Shaping a minibinder for UDP-N-acetyl-D-mannosamine dehydrogenase

How do you grip a surface where greasy side chains, charged groups and exposed loop backbone lie side by side? Covering the greasy parts sheds water favorably, but any polar group buried along the way needs a new partner. That is the problem at this site on UDP-N-acetyl-D-mannosamine dehydrogenase from Pseudogracilibacillus auburnensis.

Here is the target: MPTHVLKRIRDIMREHNIKDISKVGLYGLTYKENVDDTRESPTLQILERMDEHLAFGVKVFDPFVKERIVDHQFKNFEDFINEIEILVIMVGHDHIKNNMELIKDKFILDTRNICTFEGTYKL

And here is our starting binder, with 67 residues and three helices: MSAEEREIEAIFRQARENFEVYGRSQAEETLEKLRARFSRRKFASARAKRLFLRNYRRYRRLVRRRQ

Computed backbone of the complex, before any changes:
Amino acid sequence: MPTHVLKRIRDIMREHNIKDISKVGLYGLTYKENVDDTRESPTLQILERMDEHLAFGVKVFDPFVKERIVDHQFKNFEDFINEIEILVIMVGHDHIKNNMELIKDKFILDTRNICTFEGTYKL
Amino acid sequence: MSAEEREIEAIFRQARENFEVYGRSQAEETLEKLRARFSRRKFASARAKRLFLRNYRRYRRLVRRRQ
């Protein structure tokens, strides 16, 4: 599961000639939508796997997790989205569903199948 | 080669592969983290310490090349 998401990210980077992982953002740090509970977070599992392999620099945002719990965690969504080219949606919070206009120009890996427009990547 | 020395070689092999795949900004972060690990690490042998420093300096040169 974490390995498959990472493979998809690398594939998208390669396809679009994006040569810097710092242009990749993971949206969502929680177990499920519209909560602040990070226990068993898939995103934390991915980040742990990346840390084990010395792959640092991916950016992170979650509108419900106010405490900084990982490196490169943003407090402001607009700052986060403006710093990335690849968006990986890990959690389908209502927040991102209400901000679809802000993400349409990114390369999107939609692991939750919540985007209503064409051209997103799926797992 | 000792277990410690094999570990050191594997660390820097992974770091070089990551540089090719994930780019310079993550490699700069890797440099910082490896430097911090060196300052805290108790090496079992002087040979292993020298091996780490040699690999670190080579990796740093690679990452900071102006090409």

Computation, rather than measurement, supplies every structure and every verdict on whether binding rises, falls or holds. Each mutant is made from the best design so far, the incumbent, and compared with it.

1. We begin with Q14E + Y22L + R24L, a large predicted loss. In the incumbent's first helix, Q14 rests against target H53, while Y22 hydrogen-bonds to target R10 and nestles among R10, M13, I21 and A55. Binder R24, on helix 2, has no lasting contact. The mutant cannot be placed reliably on the target, so we cannot tell which substitution does the harm.

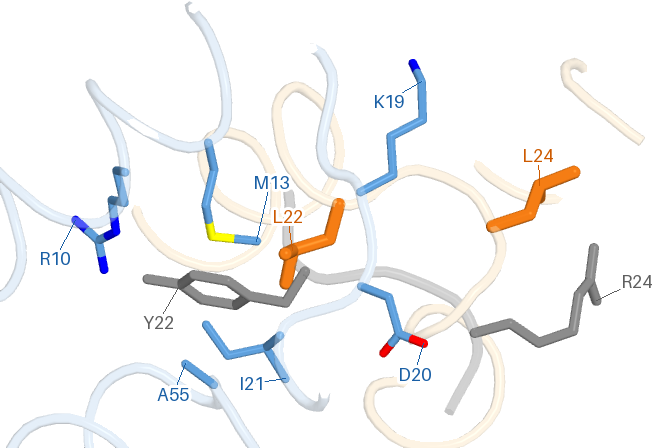
Y22L and R24L near target R10, M13, D20 and I21, with old side chains gray, new ones orange and target residues blue. These views use one predicted model apiece and draw its polar contacts as dashes; the text counts only contacts that most of the models share.

2. With Y22L + E29K, computed binding goes down sharply. Leucine cannot make the tyrosine's hydrogen bond to target R10. On helix 2, lysine replaces a glutamate that touches target F56 and hydrogen-bonds to H72. You might expect a positive charge to suit the nearby target D71, but no dependable complex emerges in which to check.

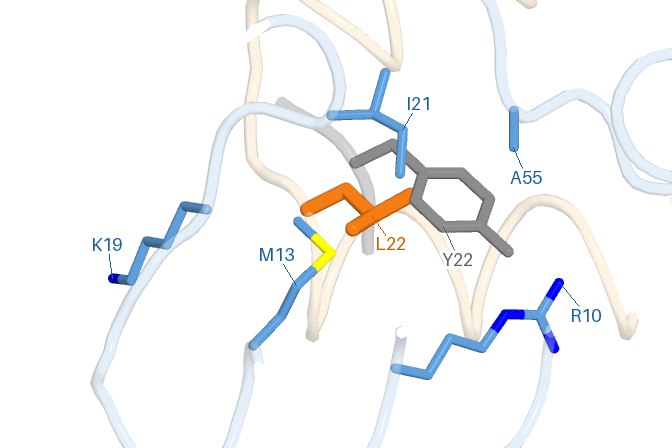
Y22L among target R10, M13, K19, I21 and A55.

3. I11V + N18E comes out far behind in the prediction, with no settled placement. On helix 1, I11 only grazes target L54, but N18 hydrogen-bonds to the backbone of target H53 and L54. An amide can donate hydrogen bonds and a carboxylate cannot, which makes N18E the likelier culprit, though it is not tested alone.

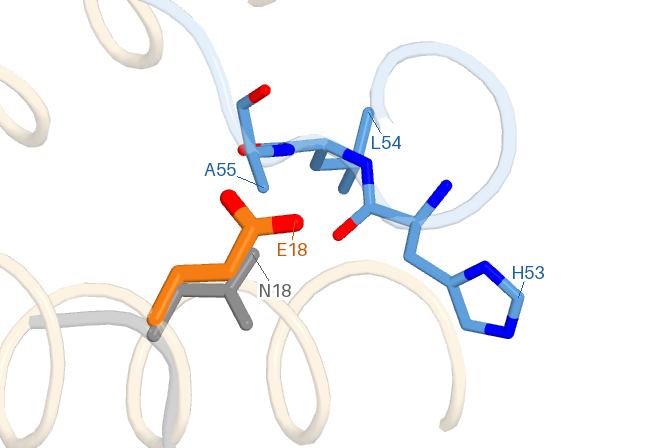
N18E overlaid on the earlier pose, beside target H53, L54 and A55.

4. Next, A15F + Q26F + E29K gives a large predicted loss. Binder A15 has no regular partner, Q26 lies against target I21 and F56, and E29 meets target F56 and H72. Two added rings may crowd the binder or its interface, but the mutant's position is uncertain, and the charge reversal could matter too.

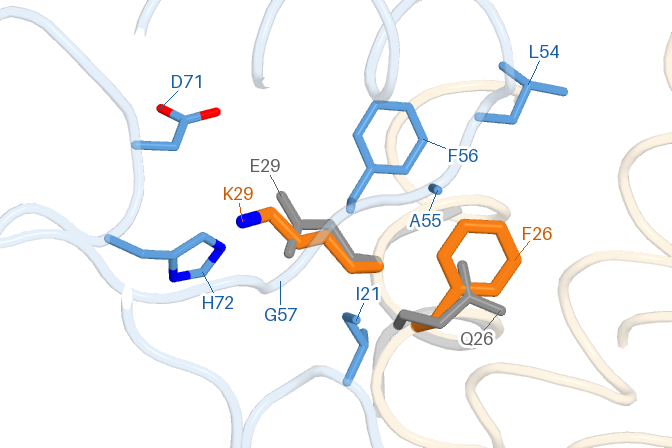
Q26F and E29K overlaid on the earlier pose, near target I21, F56, D71 and H72.

5. For Q14Y + N18V + Y22Q + R37V, computed binding falls steeply. Valine cannot reproduce N18's side-chain hydrogen bonds to the target backbone, and glutamine offers target M13 and I21 less nonpolar surface than Y22 does. Q14's contact with target H53 and R37's glancing one with target L54 are also at stake. Without a trustworthy complex, these effects stay entangled.

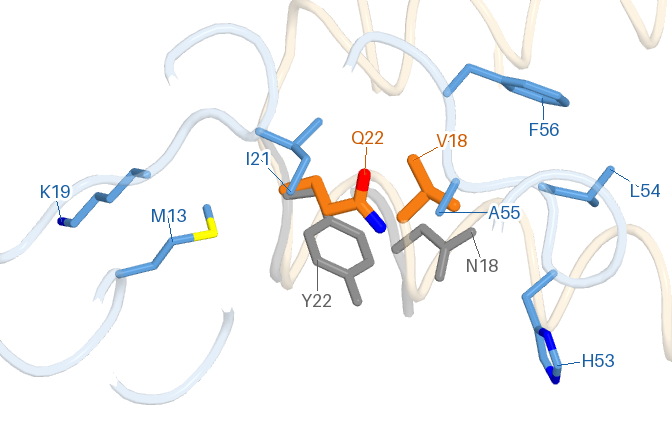
Y22Q and N18V overlaid on the earlier pose, near target M13, I21, H53 and L54.

6. S25Y + Q26R + K33Q lands far behind the incumbent in the prediction. All three positions sit on helix 2: S25 hydrogen-bonds to target D20 and S22, Q26 and K33 lean on target F56, and K33 forms a salt bridge with target D71. The mutant finds no clear seat, perhaps because the larger side chains at 25 and 26 hold the helix away.

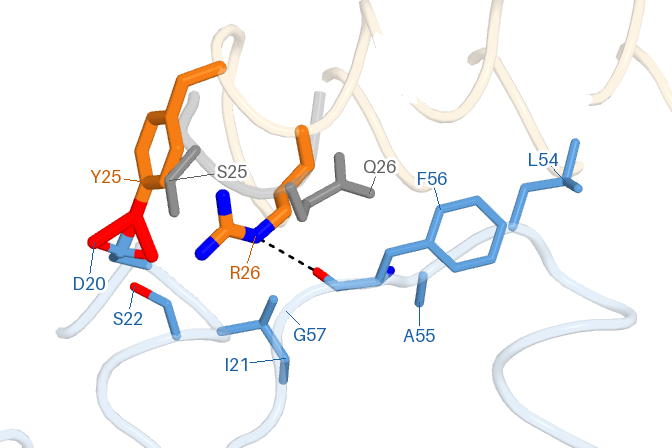
Q26R and S25Y with target D20, I21, S22 and F56.

7. Now take Y22F + Q26K + T30I: a heavy predicted loss. Two hydroxyls disappear, the one Y22 offers to target R10 and the one T30, on helix 2, offers to the backbone of target L54. Lysine also brings a charge to a position facing target I21 and F56. Any of these could explain why no convincing complex appears.

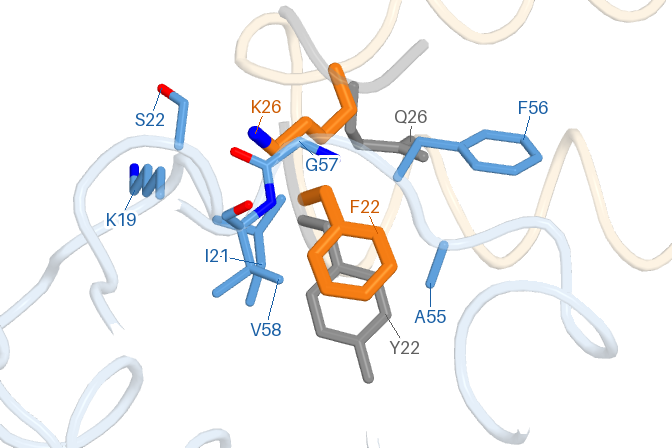
Y22F and Q26K overlaid on the earlier pose, near target K19, I21, A55 and F56.

8. A15G + V21A + Y22I sends computed binding far down, and leaves the bound arrangement unresolved. Alanine shortens binder V21, which lies against target R10, and isoleucine replaces the Y22 ring with a side chain branched close to the backbone. Glycine tends to loosen helices, so both the shape and the stability of helix 1 may suffer.

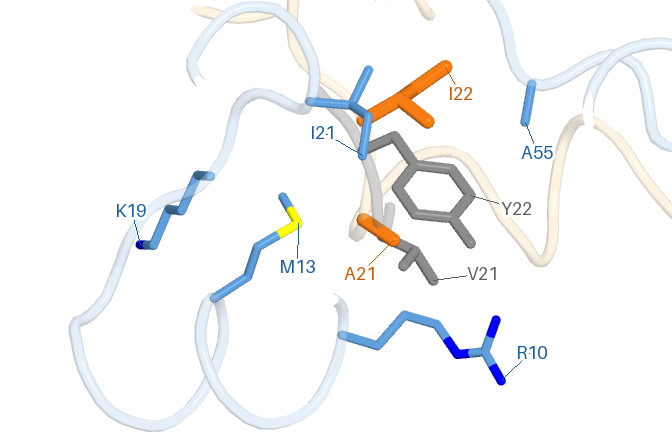
Y22I and V21A overlaid on the earlier pose, beside target R10, M13 and I21.

9. R24L + Q26F + E28L + N55E also trails badly in the prediction, without a reliable placement. Of the four original residues, only Q26 steadily touches the target, at I21 and F56. That adds to the suspicion that a ring is too big here, although indirect effects of the other substitutions remain possible.

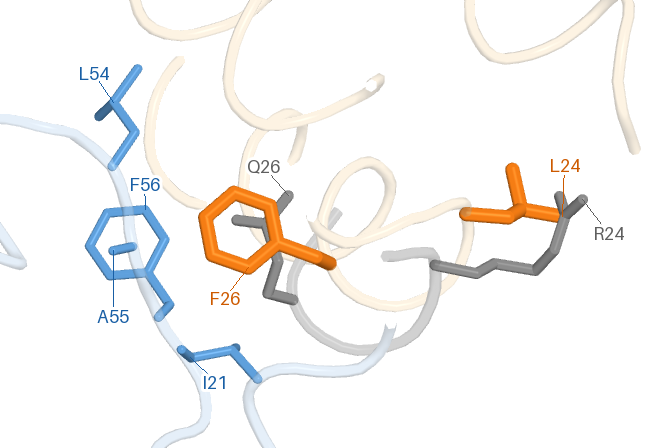
Q26F and R24L with target I21, L54, A55 and F56.

10. With I11R + R24K + E29M + R37P, computed binding is about unchanged. R11 now rests on target L54, while K24 and P37 make no steady contact. M29 keeps the contact with target F56, shedding both the hydrogen bond to H72 and the like-charge encounter with D71. Elsewhere, Q26 gains a hydrogen bond to the target F56 backbone, but backbone bonds to target K19 and I21 disappear. These changes may cancel, and the starting design remains the incumbent.

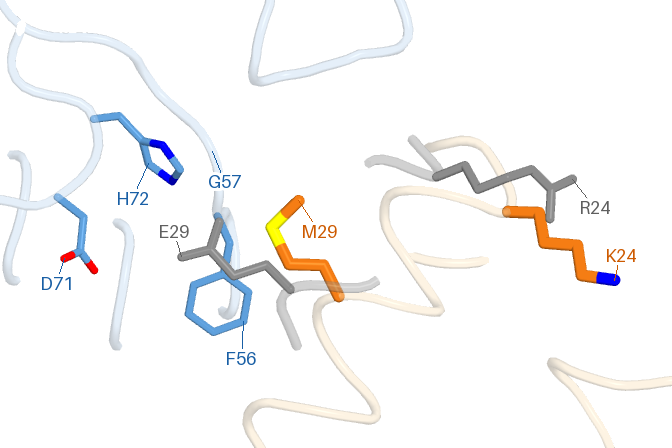
E29M and R24K with target F56, G57, D71 and H72.

11. Q14L + A15I + E29K + R37Y brings a large predicted loss. Side chains that meet target H53, F56, H72 and, lightly, L54 are replaced, and the new contacts cannot be established. All three mutants carrying E29K have now fared poorly, whereas the one with E29M holds level. Lysine may suit this spot badly, but it always arrives in company.

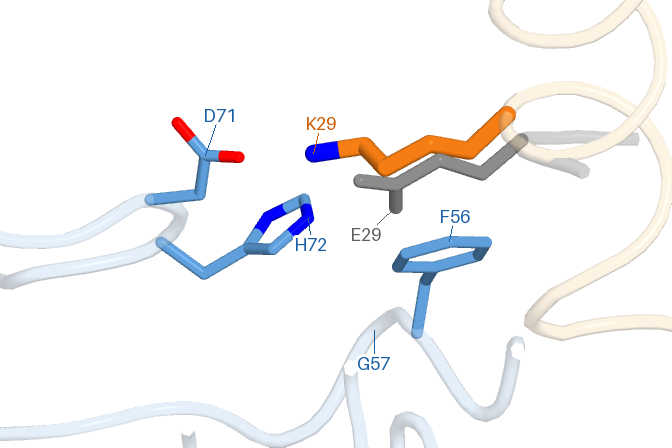
E29K overlaid on the earlier pose, near target F56, D71 and H72.

12. Q26S + K33Y comes out far ahead in the prediction. Where Q26 lay against target I21 and F56, the smaller serine hydrogen-bonds to the F56 backbone. Y33 gives up the salt bridge to target D71 and spreads over both L54 and F56, while binder S25 loses its bond to target S22. A closer fit at 26 or broader nonpolar contact at 33 could be responsible. Both substitutions pass into the new incumbent.

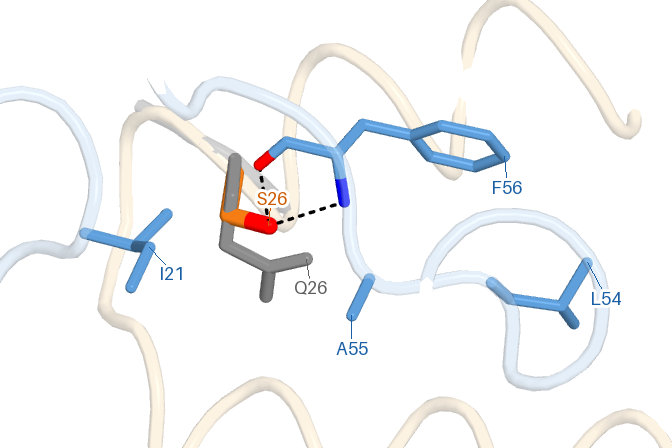
Q26S beside target I21, L54, A55 and F56.

13. For Q14Y + R24H, computed binding drops a long way. The tyrosine fails to keep Q14's contact with target H53. Histidine preserves the hydrogen bond that the incumbent's R24 makes to target D20, understandably, since it comes from the binder's backbone. Q14Y is therefore the more visible suspect, but the contacts hardly explain a change this large.

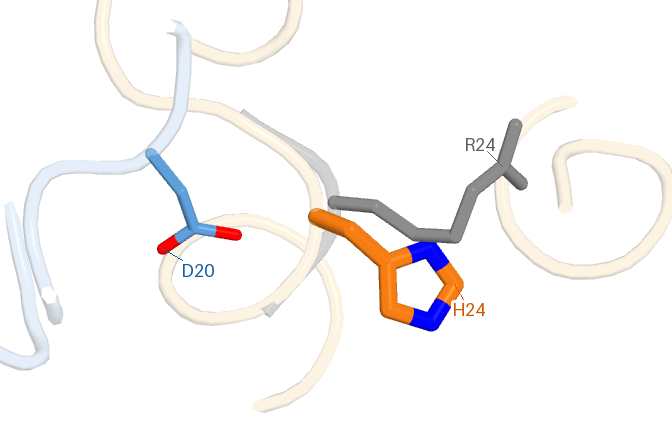
R24H beside target D20.

14. Y22L + S26A + Y33K yields a predicted gain and becomes the incumbent. L22 loses the hydrogen bond to target R10, yet still fits against R10, I21 and A55, adds M13, and keeps the backbone bond to I21. A26 gives up serine's hydrogen bond and only brushes target I21, L54 and F56. K33 recovers its salt bridge with target D71, and S25 its bond to target S22. Notice that this design differs from the start only by Y22L + Q26A. So tyrosine is dispensable at both 22 and 33, and the earlier predicted losses with Y22L probably reflect the accompanying substitutions or the larger residue then at 26.

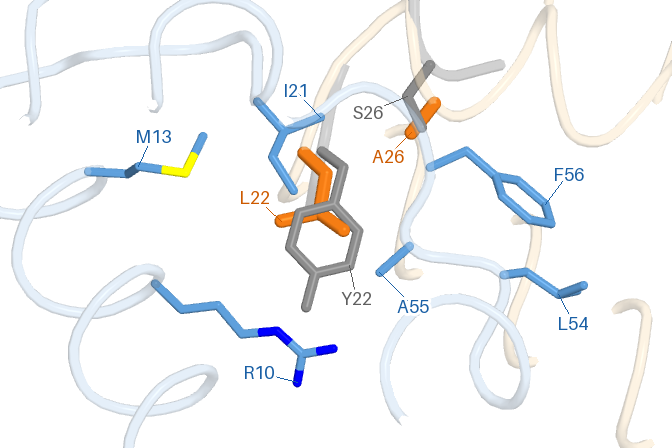
Y22L and S26A among target R10, M13, I21, L54, A55 and F56.

15. With S25T + E29I + L53K + R61A, computed binding goes up. T25 keeps the hydrogen bonds to target D20 and trades the one to S22 for packing. I29 stays against target F56, losing the bond to H72 but removing a negative charge near D71, plausibly a good exchange. Binder Q14 now meets target L54, and K33's salt bridge disappears. K53 and A61, on helix 3, have no steady target contact. We cannot divide the credit, and all four substitutions carry forward.

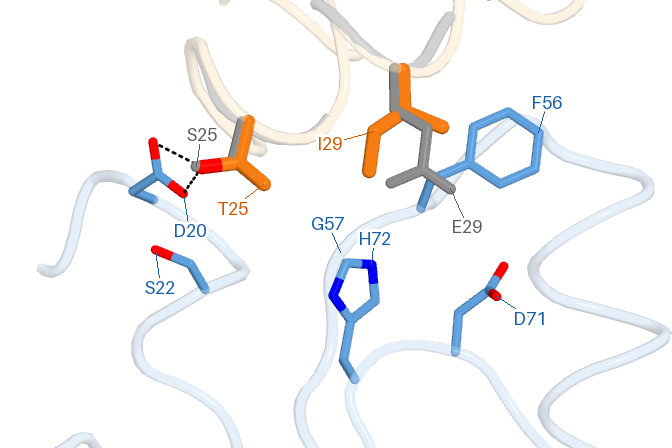
S25T and E29I with target D20, S22, F56, D71 and H72.

16. T30I + F38L produces a large predicted loss, with no credible bound arrangement. Binder F38 makes no lasting target contact, but T30 both touches target F56 and hydrogen-bonds to the L54 backbone. Isoleucine is bulkier and has no hydroxyl, so it may leave that backbone without a partner.

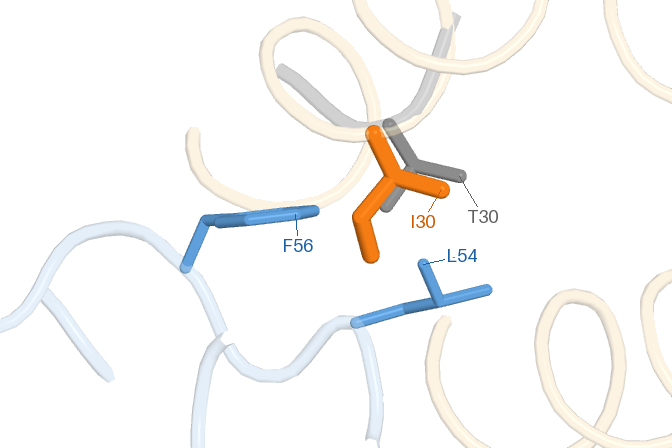
T30I overlaid on the earlier pose, beside target L54 and F56.

17. R24L + T30I falls far behind in the prediction, and its placement is again doubtful. Binder R24 reaches target D20 through its backbone, which leucine could in principle do too. Nothing in isoleucine's side chain can replace T30's bond to target L54.

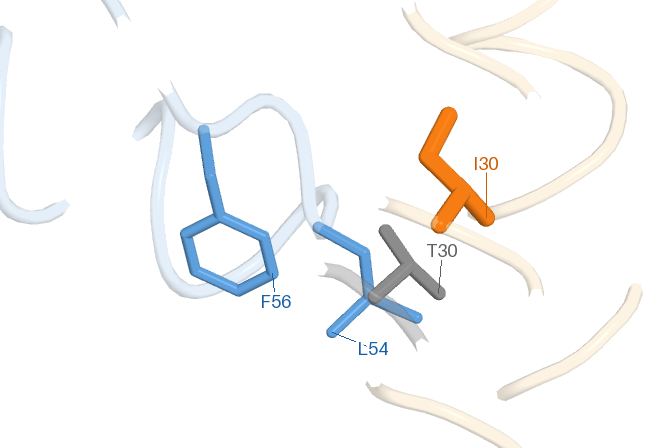
T30I with target L54 and F56.

18. Computed binding goes down steeply for T30I + F52W. Binder F52, on helix 3, has no consistent contact with the target, though enlarging it could disturb the fold. We get no dependable complex, and the missing threonine hydroxyl remains the simpler explanation.

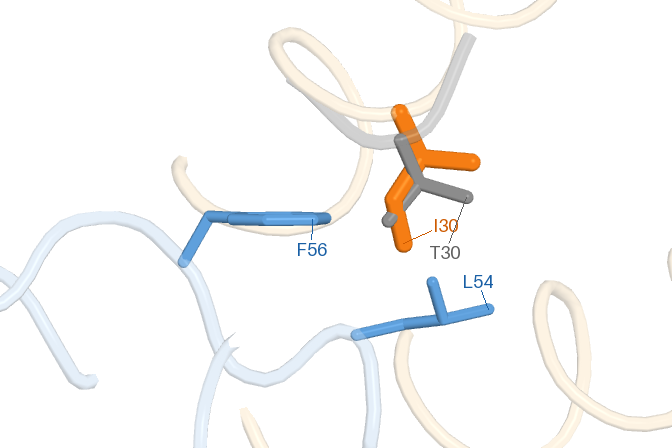
T30I next to target L54 and F56.

19. T30I + R65A is likewise a large predicted loss, with no secure fit to the target. Binder R65 lies near the end of helix 3 without a steady target partner. Four mutants of this incumbent now share T30I and the same outcome, despite different companions. That strongly suggests that threonine's hydrogen bond, its compact size, or both are important.

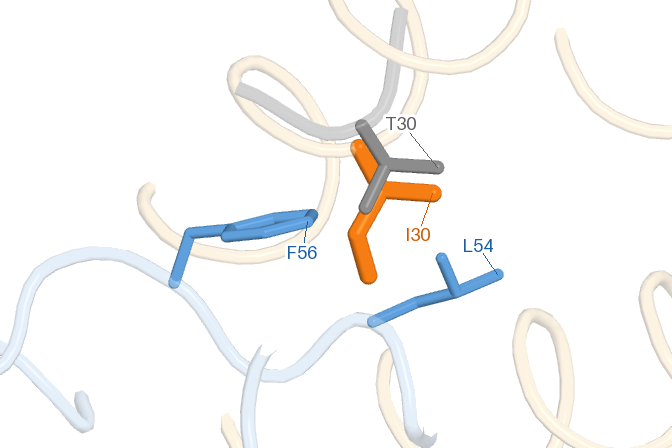
T30I shown with target L54 and F56.

The best design overall is mutant 15, which carries Y22L + S25T + Q26A + E29I + L53K + R61A. It comes out far ahead of the start in the prediction, with a confidently modelled interface.

Its sequence is: MSAEEREIEAIFRQARENFEVLGRTAAEITLEKLRARFSRRKFASARAKRLFKRNYRRYRALVRRRQ

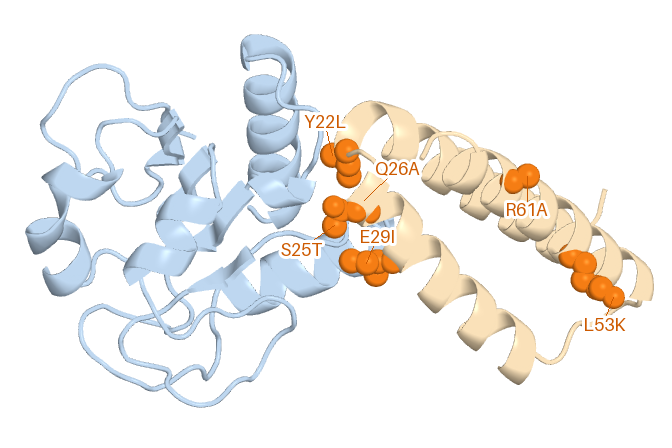
The whole final complex, with the target pale blue, the binder pale orange and side chains that differ from the start as orange spheres.

So what does this target want? The predictions favor two helices that cover its nonpolar side chains while giving its loop backbone polar partners. On the nonpolar side, that means leucine at binder position 22 against target R10, M13, I21 and A55, valine at 21 against target R10, and I29, T30 and K33 around target F56. Position 26 does best when small, as alanine or serine.

On the polar side, the predictions favor keeping N18 and T30 for the backbone of target H53 and L54, a small hydroxyl-bearing residue at 25 for target D20, and glutamine at 14. The hydrogen bonds to target R10 and H72 and the salt bridge to D71 appear expendable.

The clearest thing to avoid is isoleucine at 30. Bulky or positive residues at 26, lysine at 29 and replacements for Q14 or N18 also accompany predicted losses, though always alongside other substitutions.